Researcher: What surface does this binder cover? It is a 92-residue minibinder, and the target is 7,8-dihydroneopterin aldolase from Pseudomonadota.

Target sequence: MDKIFIKGLRFDAILGVYEWERLSTQTIVLDLELMVDNRVAASKDAISDALDYAKAAEMAQRIAVEGKYQLVETLAEAIATRLAGEFQVPWMKIRVTKPDALANADGVGVEIVRDYR

Starting binder: SEEEEKEIEKLKKILAAYLENNRKRMYRIQDRLIRALENGDDSAYDVFAELKNIFSKYGDIDTFLLFKLIKKMMGLDLSDEEIQEAVERVDQ

Predicted complex (target, then binder):
Amino acid sequence: MDKIFIKGLRFDAILGVYEWERLSTQTIVLDLELMVDNRVAASKDAISDALDYAKAAEMAQRIAVEGKYQLVETLAEAIATRLAGEFQVPWMKIRVTKPDALANADGVGVEIVRDYR
Amino acid sequence: SEEEEKEIEKLKKILAAYLENNRKRMYRIQDRLIRALENGDDSAYDVFAELKNIFSKYGDIDTFLLFKLIKKMMGLDLSDEEIQEAVERVDQ
Repeated sequence: MDKIFIKGLRFDAILGVYEWERLSTQTIVLDLELMVDNRVAASKDAISDALDYAKAAEMAQRIAVEGKYQLVETLAEAIATRLAGEFQVPWMKIRVTKPDALANADGVGVEIVRDYR
Repeated sequence: SEEEEKEIEKLKKILAAYLENNRKRMYRIQDRLIRALENGDDSAYDVFAELKNIFSKYGDIDTFLLFKLIKKMMGLDLSDEEIQEAVERVDQ
């Protein structure tokens, strides 16, 4: 299965249930794998046939920044739903990480897999 | 009151400034405080003292209003009497 991946997409957003978490942004890390058929783009060396990973990353970040979600699960689902509809991605894996939310860990979060086929 | 509202806004600004570089520490402080309160452990007063010390570095503060804000910010089940006890303990 061919995939485009975006690894370690890092930005600031409001995400959490505690009131103090909502006073300011925190670093969020997204990892995305989006199913695509790369053979068409590769056969013609044409950008018009490739998934625009820059637009997909920008959209995922906008969803997170604008959504100000409480739960990492809700953010992950919102990203999956919008990317599936916008880019016609039939399968994806999304990981949302809060690097600071567990003092003795490099991060905590959720990873979802969605299959729309 | 207007004075209390001004103090609370000052304390929120201090909290936001502290969080810019200290989120992991705040999560640790929250975990310690919640655990101590659940167990009825007097170590809760050590955590309240730490919070007072953090905020006092930004200027003069109202300790009672600070602890009321912390209660709200962390979702703690504390009465005003319990908050006042914490204030008295950290002033010793």

Modeller: The binder's first and third helices lie against target Y18 to Q26, a stretch that includes a short helix bearing E19, W20, E21 and L23. The first helix also reaches the target loop from D100 to A105. All structures and outcomes here come from a prediction model, with nothing measured in a lab. Each design is compared with its parent, the best design so far.

Researcher: Binder M73, in the third helix, touches target E19, W20 and L23 and shares a backbone hydrogen bond with E19. What does M73Q do?

Modeller: It is predicted to be very harmful. Glutamine keeps that bond and adds one to the W20 backbone, but the L23 contact disappears, as does the salt bridge from binder K72 to E19. Those losses may be the cost in this parent.

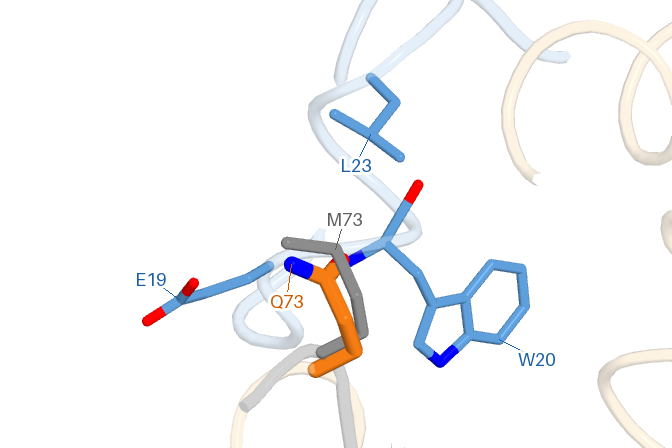
M73Q beside target E19, W20 and L23, with the old side chain gray, the new one orange and target residues blue. Each close-up shows one of several predicted models, with close polar atoms joined by dashes; the description keeps to bonds found in a majority of the models.

Researcher: Binder L66, in the same helix, has no lasting contact with the target. What about L66A?

Modeller: The calculation strongly disfavors it and cannot place the binder reliably. Target contacts don't explain this, though leucine may support the binder's own fold.

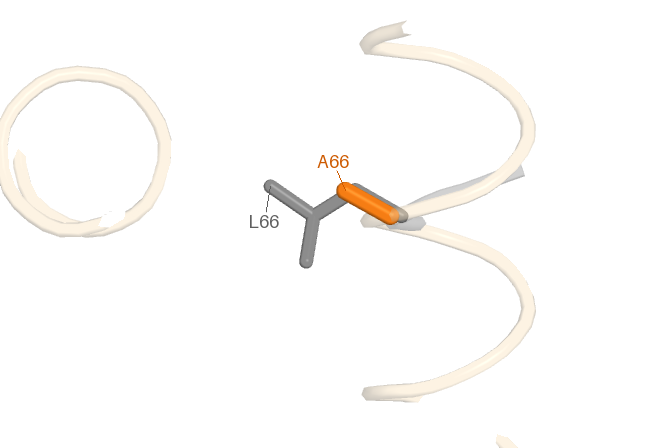
L66A overlaid on the parent's pose, with no target residue near enough to draw.

Researcher: In the first helix, binder Y27 touches target W20, E21, D100 and A101 and hydrogen-bonds to E21. How does Y27K fare?

Modeller: It badly underperforms in silico, with no dependable docking. Lysine could complement the nearby acids, but it probably cannot replace a broad ring that spans both target segments.

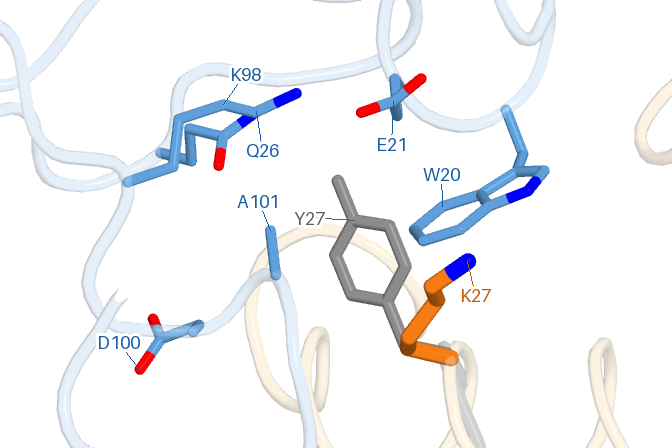
Y27K overlaid on the parent's pose, near target W20, E21, Q26, K98, D100 and A101.

Researcher: A turn along, binder Q30 rests against target Y18 and W20, with a hydrogen bond to W20. And Q30M?

Modeller: That is heavily disfavored, and the binder's placement becomes uncertain. Methionine is similar in size but lacks the amide, so the hydrogen bond may matter.

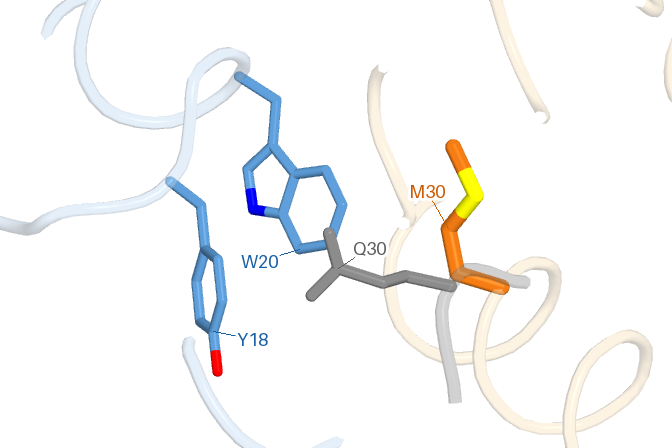
Q30M with target Y18 and W20.

Researcher: Binder K24, in the first helix, lies against target D100 and hydrogen-bonds to the A105 backbone. What happens with K24R?

Modeller: The predicted harm is large, and no clear binding mode emerges. Arginine keeps the charge, which suggests that the size or bonding geometry of lysine's tip matters at this loop.

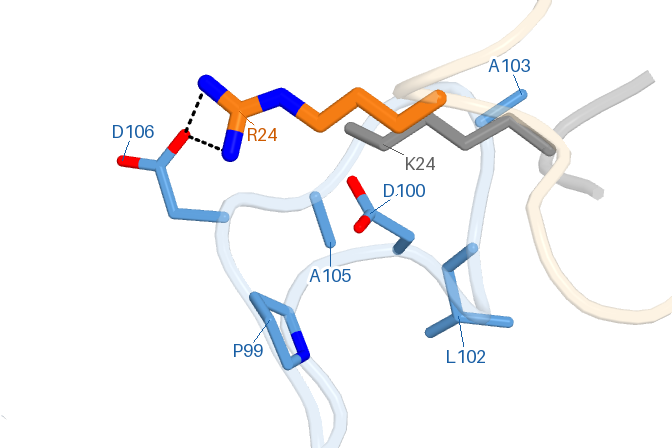
K24R by the target loop, including D100, A103 and A105.

Researcher: Binder K72 forms that salt bridge from the third helix to target E19. What about K72E?

Modeller: It underperforms by a wide margin in silico, leaving no trustworthy complex. Setting one carboxylate beside another probably turns attraction into repulsion.

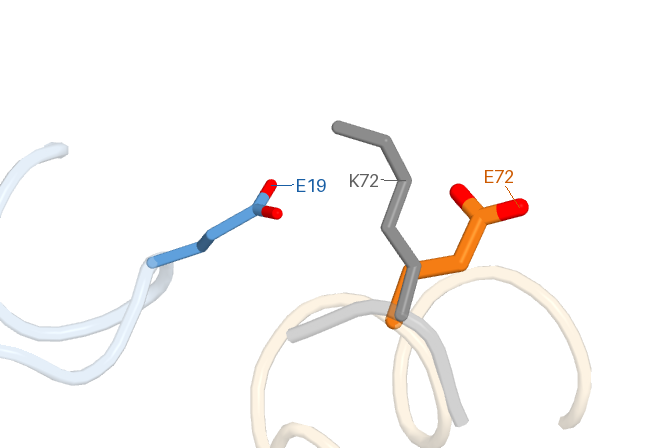
K72E overlaid on the parent's pose, beside target E19.

Researcher: Binder M26, in the first helix, leans on target W20. How does M26K do?

Modeller: It is strongly disfavored, and the model cannot settle on an arrangement. The likely problem is a charged group where methionine gives the indole ring nonpolar cover.

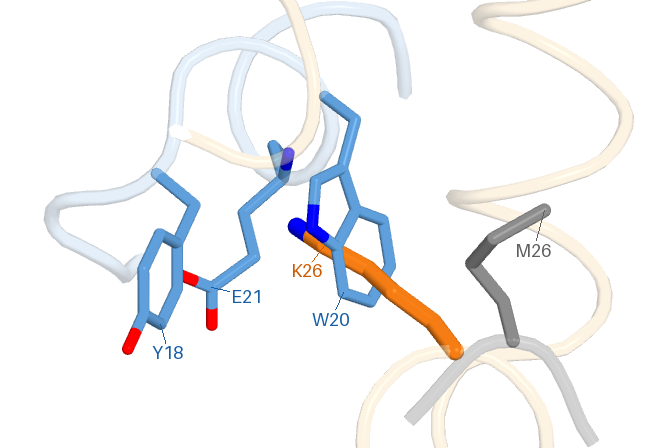
M26K overlaid on the parent's pose, with target Y18, W20 and E21.

Researcher: Binder L19, earlier in that helix, also touches target W20. And L19M?

Modeller: This mutation is predicted to be very harmful, with no reliable placement to inspect. Both residues are hydrophobic, so leucine's branched, less flexible shape may be what suits the site.

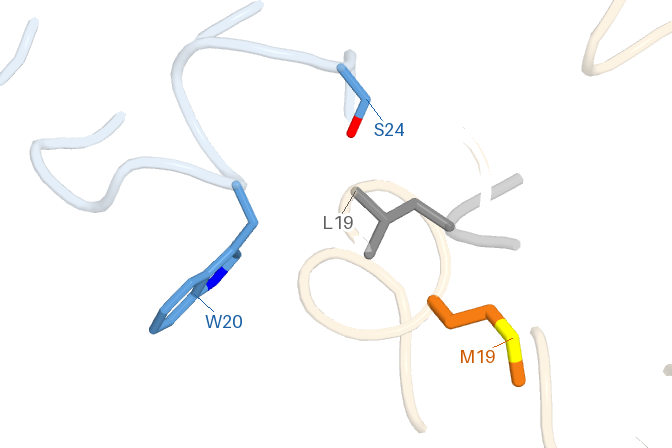
L19M with target W20 and S24.

Researcher: Returning to binder Q30, against target Y18 and W20, what does Q30E do?

Modeller: It falls far below the parent in silico, and its docking is uncertain. Glutamate can still accept a hydrogen bond, but its charge may be costly against aromatic rings on an acidic patch. Together with Q30M, that points to a neutral polar group.

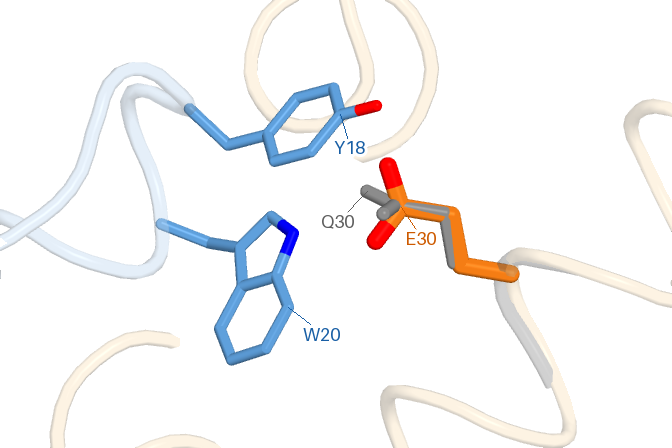
Q30E overlaid on the parent's pose, by target Y18 and W20.

Researcher: Binder L11, in the first helix, makes no consistent target contact. What comes of L11Y?

Modeller: It is predicted to be helpful, and this design becomes the parent. Tyrosine makes no consistent target contact either, so its contacts leave the gain unexplained.

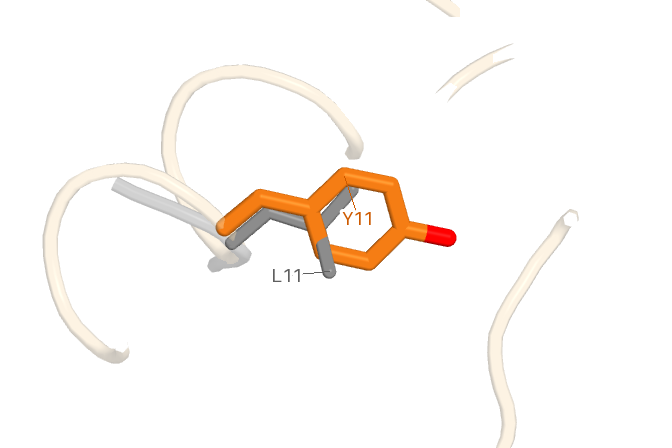
L11Y, with no target residue close enough to show.

Researcher: With Y11 in place, binder K24 still meets target D100 and the A105 backbone. How about K24M?

Modeller: The calculation disfavors it sharply and finds no convincing fit. Methionine keeps a long chain but loses the charged hydrogen-bond donor. Given the arginine result, both lysine's shape and its amine probably count.

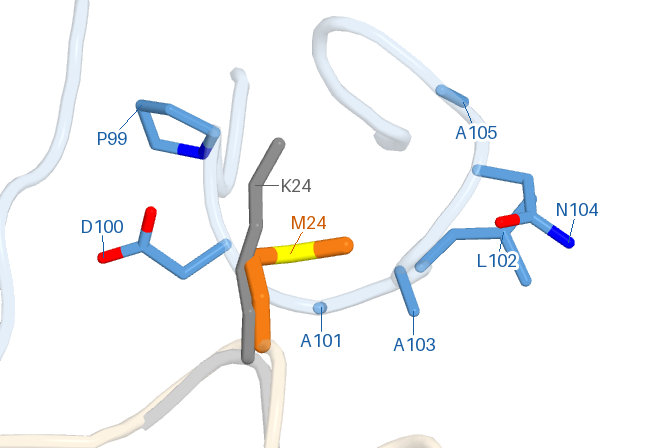
K24M overlaid on the parent's pose, along target P99 to A105.

Researcher: Binder Q30 still touches target Y18 and bonds to W20. What does Q30M do in this parent?

Modeller: It underperforms in silico again, though less severely. Methionine touches W20 but loses the hydrogen bond and the Y18 contact, and binder K72 loses its salt bridge. Binder A16 gains contact with target L23, and binder R23 bonds to the target E21 backbone, but these apparently do not compensate.

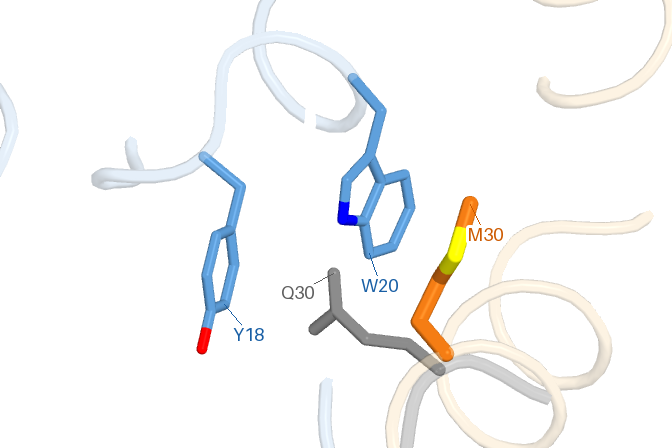
Q30M in the Y11 parent, with target Y18 and W20.

Researcher: Here binder Y27 touches target W20, E21, D100 and A101 and hydrogen-bonds to E21 and Q26. And Y27L?

Modeller: It is predicted to be very harmful. Leucine contacts target W20, A101 and L102 but makes no hydrogen bonds, and the contacts of binder R23 and K24 shift. With lysine also disfavored, the site seems to need tyrosine's combination of ring and hydroxyl.

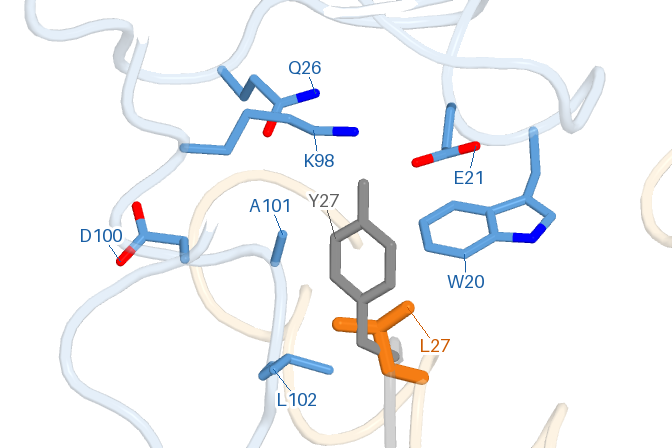
Y27L among target W20, E21, Q26, K98, D100, A101 and L102.

Researcher: Binder R23, in the first helix, hydrogen-bonds to target S24 and the T25 backbone and touches Q26 and D100. What about R23F?

Modeller: It outperforms the parent in silico and is carried forward alongside L11Y. Phenylalanine lies across target W20, E21, S24, T25 and Q26. Binder A16 now reaches target L23, binder L19 reaches target S24, and binder Y27 hydrogen-bonds to target K98. The ring probably seats the helix more snugly, outweighing the loss of arginine's hydrogen bonds.

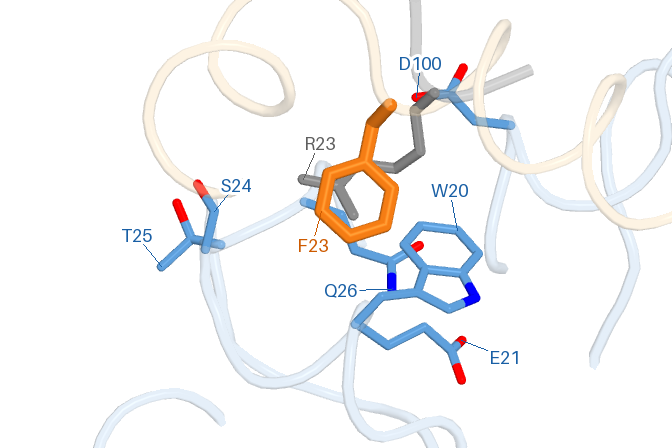
R23F with target W20, E21, S24, T25, Q26 and D100.

Researcher: In this new parent, binder K72 still pairs with target E19. How does K72N fare?

Modeller: It is predicted to be harmless but brings no gain, so K72 stays. Asparagine only grazes E19, suggesting that the salt bridge is dispensable here. K72E may have suffered mainly from repulsion, although its parent was different.

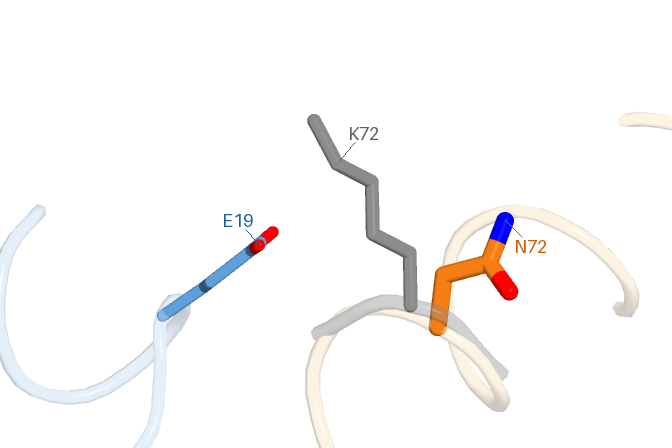
K72N beside target E19.

Researcher: Binder M73 still contacts target E19, W20 and L23, with its backbone bond to E19. What does M73Q do here?

Modeller: It performs about the same as the parent in silico, so M73 stays. Glutamine loses L23 but hydrogen-bonds with E19 and the W20 backbone, and this time the K72 salt bridge survives. Those bonds, or firmer seating by F23, may explain why the same mutation is now tolerated.

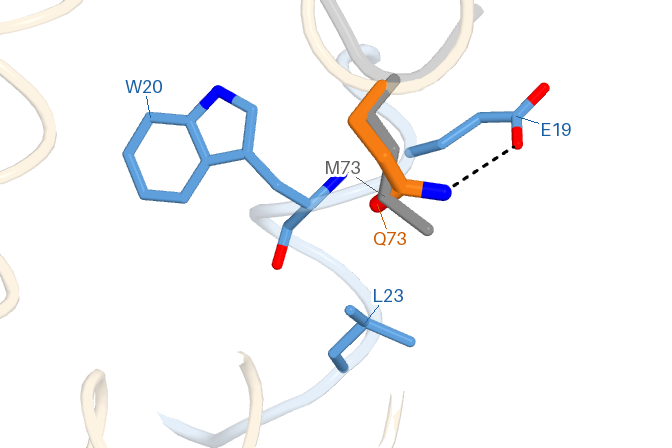
M73Q in the Y11/F23 parent, with target E19, W20 and L23.

Researcher: Which design is best overall?

Modeller: L11Y/R23F, which far outperforms the start in silico and has a confidently predicted interface.

Final binder: SEEEEKEIEKYKKILAAYLENNFKRMYRIQDRLIRALENGDDSAYDVFAELKNIFSKYGDIDTFLLFKLIKKMMGLDLSDEEIQEAVERVDQ

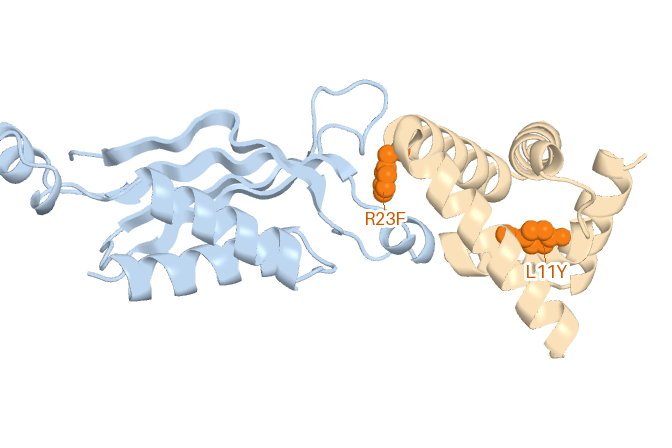
The whole final complex, with the target pale blue, the binder pale orange and the L11Y/R23F side chains as orange spheres.

Researcher: So what does this target want from a binder?

Modeller: The predictions favor surrounding target W20 with a branched leucine at binder position 19, an aromatic ring at 23, a nonpolar methionine at 26 and a neutral amide at 30. They favor tyrosine at 27, bridging both target segments and bonding to target E21, Q26 and K98, and lysine at 24, against the target's D100 loop. Away from the interface, they prefer binder Y11 and L66, for uncertain reasons.

Binder positions 72 and 73, beside target E19, each accept a neutral polar replacement in the final design, although glutamine at 73 is strongly disfavored in the starting one. The predictions argue against negative charge at 30 or 72, lysine at 26 or 27, removing the polar groups at 24, 27 or 30, and assuming that conservative mutations such as L19M or K24R are safe.